Student: A lone tyrosine on a strand, flanked by charged helices, marks this site on the C-terminal domain of Amycolatopsis methylmalonyl-CoA mutase.

The target is: MIRVVLVEFGEPCVELARLLRDAGVEVVYTGELTTVDQIVRTAEQEDPDVLGVAVGAGRRLDGLAESIGAVRLFTIGSPEGAETRFETAEEAVKWVDSHR

The starting nanobody is: DVQLVESGGGSVQAGGSLRLSCAASGKISDRYYMGWFRQAPGKEREGVAAGRIAGGFIYYADSVKGRFTVSLDNAENTVYLQMNSLKPEDTALYYCAATKRKGVYYLKSSDYDYWGQGTQVTVSS

The predicted pose of the binder on its target:
Amino acid sequence: MIRVVLVEFGEPCVELARLLRDAGVEVVYTGELTTVDQIVRTAEQEDPDVLGVAVGAGRRLDGLAESIGAVRLFTIGSPEGAETRFETAEEAVKWVDSHR
Amino acid sequence: DVQLVESGGGSVQAGGSLRLSCAASGKISDRYYMGWFRQAPGKEREGVAAGRIAGGFIYYADSVKGRFTVSLDNAENTVYLQMNSLKPEDTALYYCAATKRKGVYYLKSSDYDYWGQGTQVTVSS
Repeated sequence: MIRVVLVEFGEPCVELARLLRDAGVEVVYTGELTTVDQIVRTAEQEDPDVLGVAVGAGRRLDGLAESIGAVRLFTIGSPEGAETRFETAEEAVKWVDSHR
Repeated sequence: DVQLVESGGGSVQAGGSLRLSCAASGKISDRYYMGWFRQAPGKEREGVAAGRIAGGFIYYADSVKGRFTVSLDNAENTVYLQMNSLKPEDTALYYCAATKRKGVYYLKSSDYDYWGQGTQVTVSS
């Protein structure tokens, strides 16, 4: 069983949350967070296998990857996100599923 | 299983404050997601504030951010909702809810398994 925390960071991701849950993933969906510090605190509190962040235009993730330890990170929405980034929810679901 | 009992509701004028309590049967552990929900007459129940209460990070609905604060008293096994700067729009029946599910949409009421009976908050103009 894989646990994913999903965060809206300027970009909605409720459909991705639904698709992951439909695929049998345990999803913690927080709604919108507005700072990287809030994202880090959430990841620390939830201790997930994967953190997914839906990144809106103009949002920056400075320091996020370095602050979450061994938690795997992906982004969706903005092309300037983390190294693992997706344009579509479908890509993100396949990637999460492959890391079961 | 956990039983939840809300108290502290009442009537206040706009701008006033109230503190709601949610007493839980047995010890509230870090395995619980807990939250406060509310329902105004004729409306759907909506999330107010929720998260891993023992962990300290609580997600608040936009309509209450900066005005409402959740806290936990471990010794009394009680969760509080401090409501400041109350508005008539805050008038509702308020519920405490909990779940031990591993995946939760924080403010989605259908993800919570245990519910109190509610306490009424009425805010007059």

How should I read the mutants?

Tutor: Every structure and binding effect here is inferred by computation, not observed. Numbering runs sequentially along each chain, with no antibody scheme. Mutations are always in the binder, and each mutant is compared with the reference, the best design so far.

Student: In CDR2, R52 forms a salt bridge with target E46 and lies against Q45, near R3. F57 touches target L33 and Q45, while Y59 contacts target T30 through L33. With R52L+F57S+Y59A, which way would binding move?

Tutor: Upward, by prediction, making this the reference. L52 still packs against target Q45 and E46, S57 hydrogen-bonds to target T42, and A59 makes little contact. Removing repulsion from target R3 may outweigh the lost salt bridge, but no mutation is tested alone.

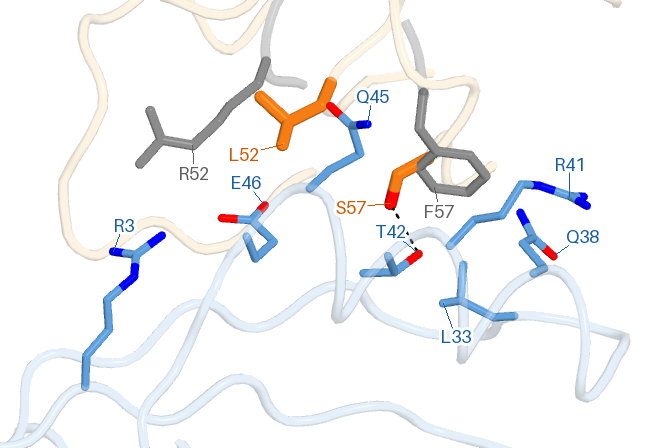
R52L+F57S near target R3, T42 and E46, with old side chains gray, new ones orange and target residues blue. Dashes in these pictures mark polar contacts in a single prediction; some don't hold up in repeat predictions, and the text doesn't count them.

Student: G56 grazes target Q38, and G103 the strand around V27. In CDR3, Y106 rests on target V28 and T30, pairs backbones with Y29 and hydrogen-bonds to E46. Does G56T+G103S+Y106R lose affinity?

Tutor: Yes, predicted affinity falls sharply, and no reliable complex emerges. Arginine may be a poor substitute for that ring, or the glycine positions may lack room.

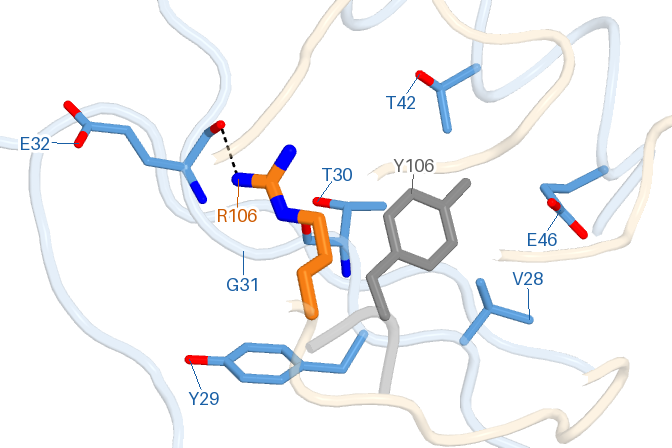
Y106R beside target V28, Y29, T30 and E46.

Student: A59 skims target T30 and E32. Y105 lies against target A17, R21 and Y29, hydrogen-bonding to the A17 and R18 backbone. What is your verdict on A59T+Y105F?

Tutor: Favourable: computed binding rises, and both mutations join the reference. T59 packs against target T30 and G31 and hydrogen-bonds to the T30 backbone. F105 nestles among target A17, R18, R21, V27 and Y29. That pocket apparently needs no hydroxyl, though either mutation could supply the gain.

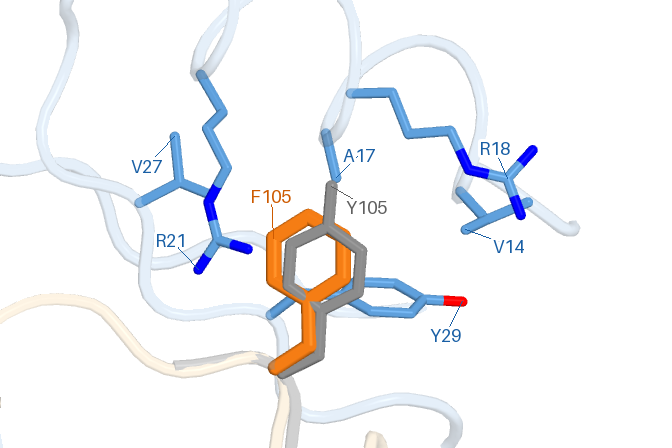
Y105F among target A17, R18, R21, V27 and Y29.

Student: In CDR1, Y33 hydrogen-bonds to target R3 and E46 and touches V28. V104 pairs backbones with target V27 and Y29, next to F105 in its pocket. Is Y33R+V104Y+F105T an improvement?

Tutor: No, a large predicted step backward, without a dependable pose. Threonine probably underfills the pocket, while arginine brings positive charge toward target R3.

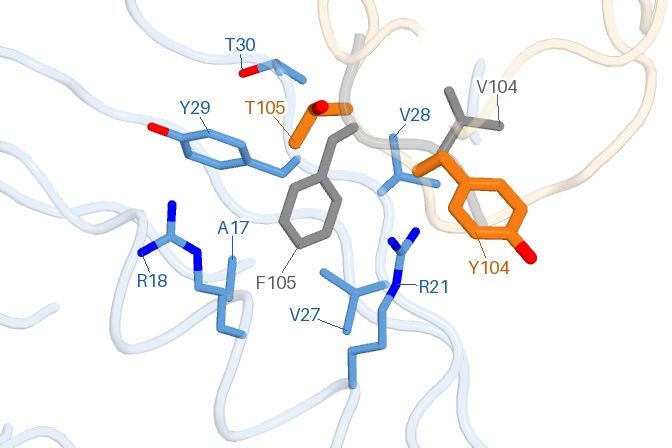
V104Y+F105T overlaid on the reference pose, near target R21, V27 and Y29.

Student: S57 bonds to target T42, F105 fills the pocket, and Y106 reaches target E46. Where would S57H+F105W+Y106H send binding?

Tutor: Far downward, the model suggests, and the binder's placement becomes uncertain. Tryptophan may be too bulky, and histidine at 106 too short to reach the glutamate.

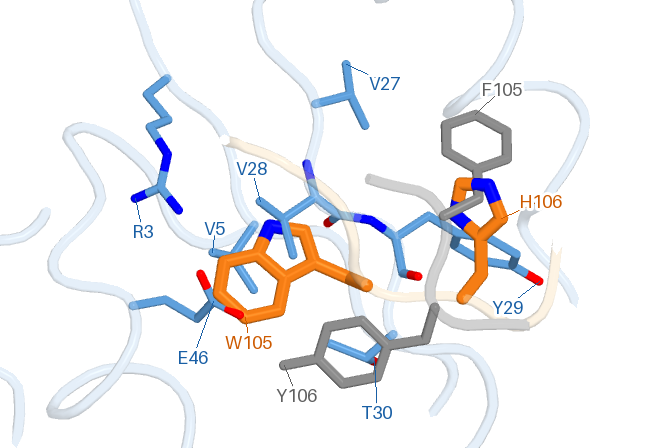
F105W+Y106H overlaid on the reference pose, near target V27, Y29 and E46.

Student: Y33 and Y106 both bond to target E46, while V104 follows the target strand. Does Y33L+V104I+Y106H cost affinity?

Tutor: Yes, a great deal is the expectation, with no trustworthy complex to inspect. Removing both hydroxyls that serve the glutamate is a plausible cause.

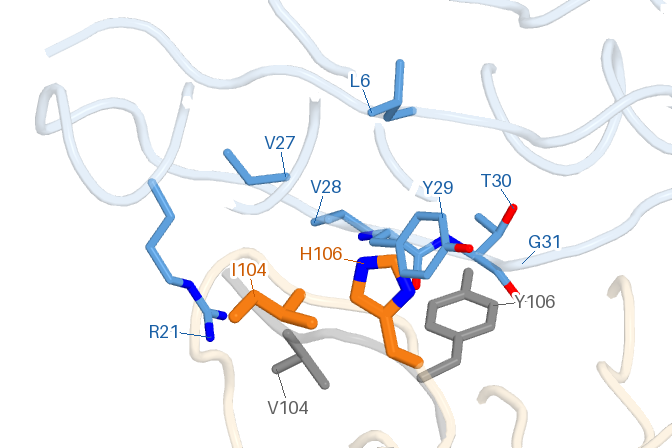
V104I+Y106H overlaid on the reference pose, along target V27 through T30.

Student: G103 brushes target R21, V27 and V28, and F105 also leans on target R21. How do you judge G103N+F105R?

Tutor: Very unfavourable for predicted binding. N103 gains a hydrogen bond to target R21, but R105 puts like charge beside that arginine and keeps only its packing with target Y29. Repulsion and an emptier pocket likely dominate.

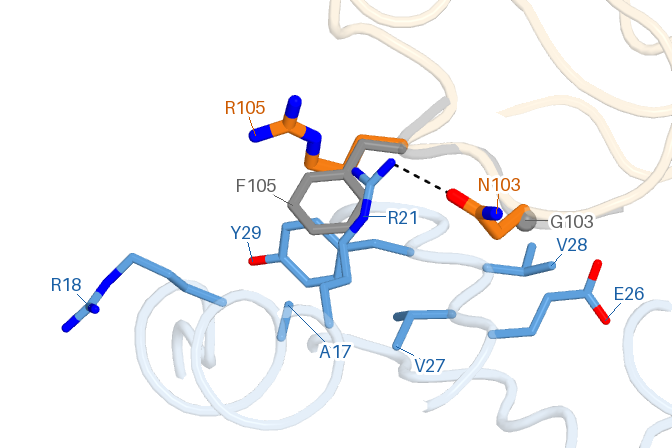
G103N+F105R beside target R21, V27 and Y29.

Student: K102 touches target E26 and bonds through its backbone to target R3, another partner of Y33. Does Y33G+K102S beat the reference?

Tutor: No, it is computed to be much worse, with no settled pose. Serine could keep a backbone bond, so I suspect the missing tyrosine more.

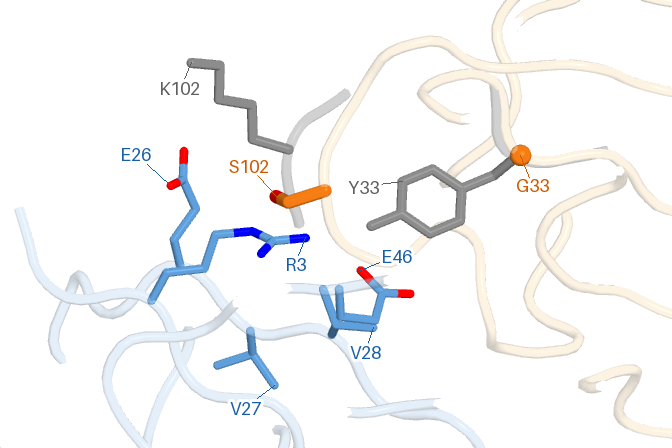
Y33G+K102S overlaid on the reference pose, near target R3, E26 and E46.

Student: L52 rests against target Q45 and E46, G55's backbone bonds to target R41, and Y106 spans target V28, T30 and E46. Which way does L52M+G55N+Y106H move binding?

Tutor: Steeply down, in the prediction. M52 and N55 touch only target Q45. H106 keeps the backbone pairing and target T30 but loses V28 and E46, suggesting that strand pairing alone is not enough.

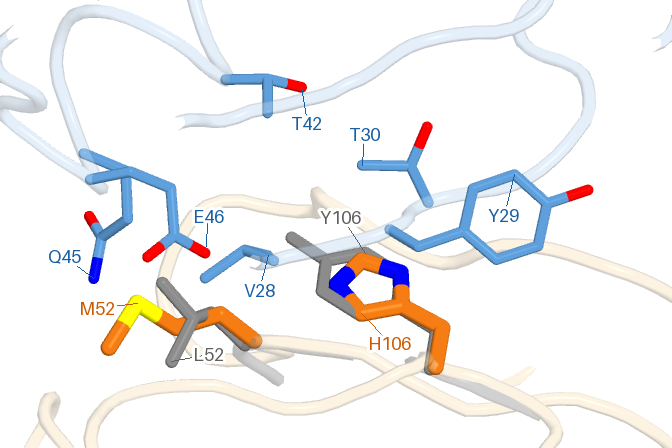
L52M+Y106H near target V28, T30, Q45 and E46.

Student: Take G55 again, by target R41, with the two rings flanking target Y29. Do we lose affinity with G55T+F105L+Y106I?

Tutor: Yes, modelled affinity drops heavily, and no convincing arrangement appears. Hydrophobic character alone may not replace the rings' broad faces and the tyrosine hydroxyl.

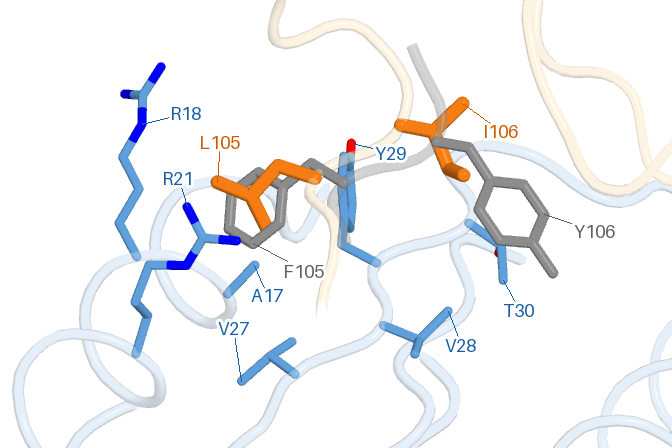
F105L+Y106I beside target R21, V28, Y29 and T30.

Student: L52 contacts the target helix at Q45 and E46, and T59 the target loop at T30 and G31. Your verdict on L52S+T59L?

Tutor: Strongly unfavourable, as computed, leaving the pose unresolved. Serine offers less packing surface, and leucine cannot make threonine's side-chain hydrogen bond. Either could matter.

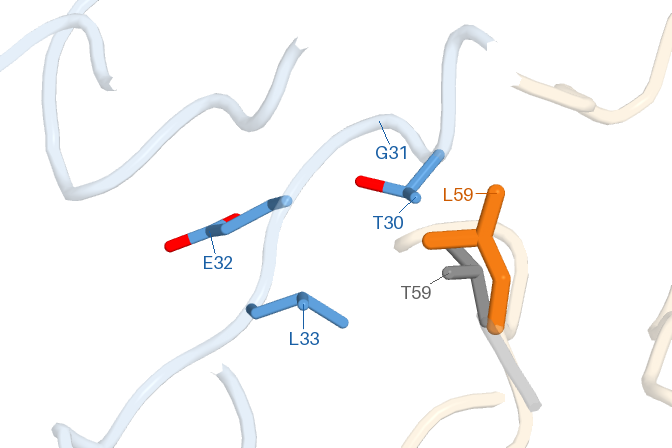
T59L overlaid on the reference pose, beside target T30 through L33.

Student: V104 pairs with target V27 and Y29, and F105 sits against target R21. Is V104F+F105R an improvement?

Tutor: No, expected binding is far weaker, and the contacts cannot be read with confidence. Arginine at 105 again seems ill suited to an arginine-lined pocket.

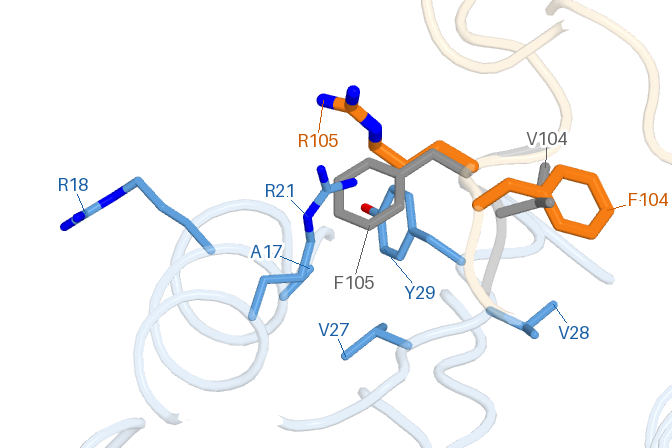
V104F+F105R near target R18, R21, V27 and Y29.

Student: Suppose those same strand and pocket positions take V104H+F105Y. Where does binding go?

Tutor: Far down, by prediction, with no credible pose. Tyrosine occupies that pocket in the starting design, so histidine at 104 is the likelier problem, though it is not isolated.

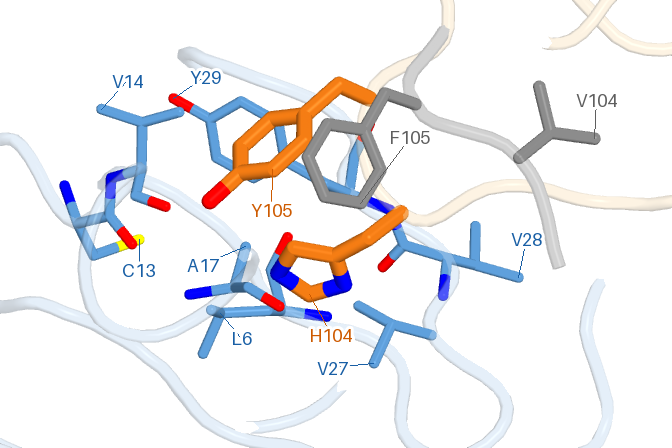
V104H+F105Y overlaid on the reference pose, near target A17, V27 and Y29.

Student: Y33 bonds to target R3 and E46, and D111 forms a salt bridge with target R21. Does Y33F+D111E lose affinity?

Tutor: Yes, predicted affinity falls, though less drastically. E111 keeps the salt bridge, and F33 still packs against target V28 and E46 but loses the hydrogen bonds. That points to the hydroxyl, without clearing D111E.

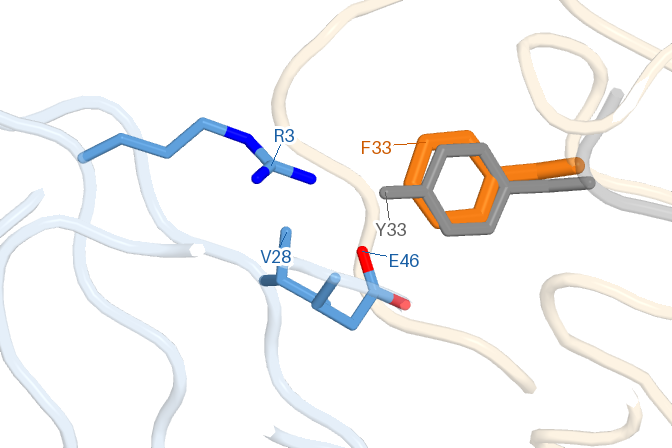
Y33F beside target R3, V28 and E46.

Student: Y33 lies between target R3 and E46, T59 bonds to target T30, and V104 pairs with the strand. How would you rate Y33R+T59Y+V104F?

Tutor: Highly unfavourable in the model. R33 forms a salt bridge with target E46 but sits near R3. Y59 lacks threonine's hydrogen bond, F104 stays paired, and L52 loses contact with target E46. Repulsion and lost contacts may outweigh the new bridge.

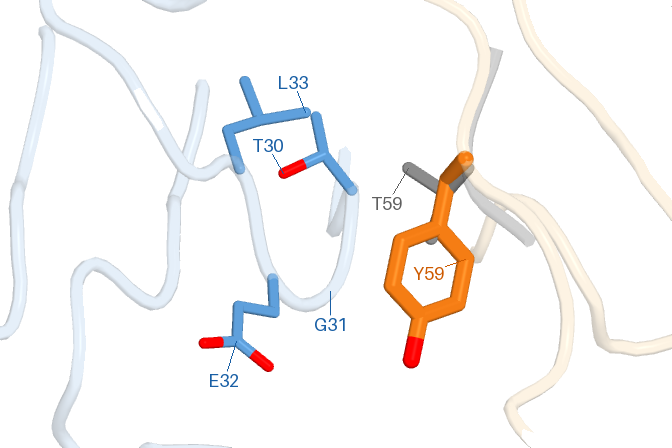
T59Y beside target T30, G31, E32 and L33.

Student: L52 touches target Q45 and E46, and F105 fills the pocket beside target Y29. Is L52R+F105P any better?

Tutor: No, it is a major predicted setback, with no well-defined complex. The starting design accommodates R52, so I suspect proline, which removes the aromatic ring and may distort the paired backbone.

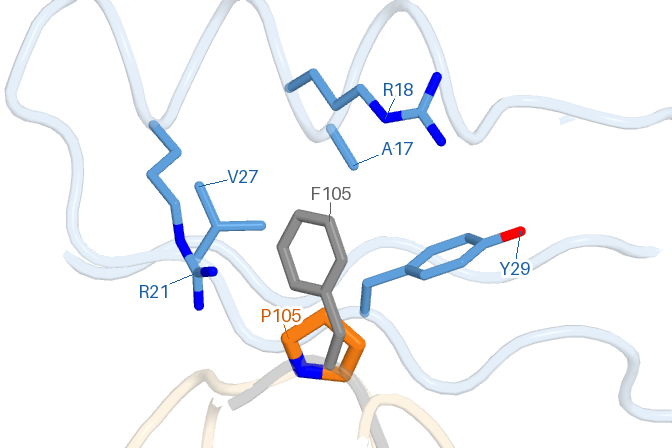
F105P overlaid on the reference pose, among target A17, R21 and Y29.

Student: Which design comes out best overall?

Tutor: The one carrying R52L+F57S+Y59T+Y105F. It is predicted to bind far better than the start, with a confidently modelled interface.

Its sequence is: DVQLVESGGGSVQAGGSLRLSCAASGKISDRYYMGWFRQAPGKEREGVAAGLIAGGSITYADSVKGRFTVSLDNAENTVYLQMNSLKPEDTALYYCAATKRKGVFYLKSSDYDYWGQGTQVTVSS

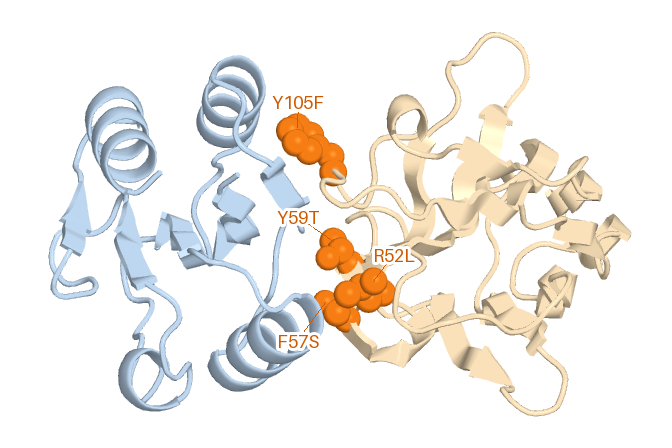
The final complex, target pale blue and binder pale orange, with side chains that differ from the start as orange spheres.

Student: So what does this target want from a binder?

Tutor: The predictions favour a CDR3 that pairs with target V27 and Y29 through V104 and Y106, with F105 filling the adjacent pocket. They favour tyrosines at 33 and 106, whose hydroxyls both reach target E46. In CDR2 they prefer leucine at 52 against the helix, with small hydroxyl side chains at 57 and 59 for target T42 and T30.

They argue against positive charge at 33 or 105, near target R3 and R21, and against giving up the rings at 33, 105 or 106. Keeping V104 and the loop glycines is prudent. Because the mutations come in groups, each single-position preference remains an inference.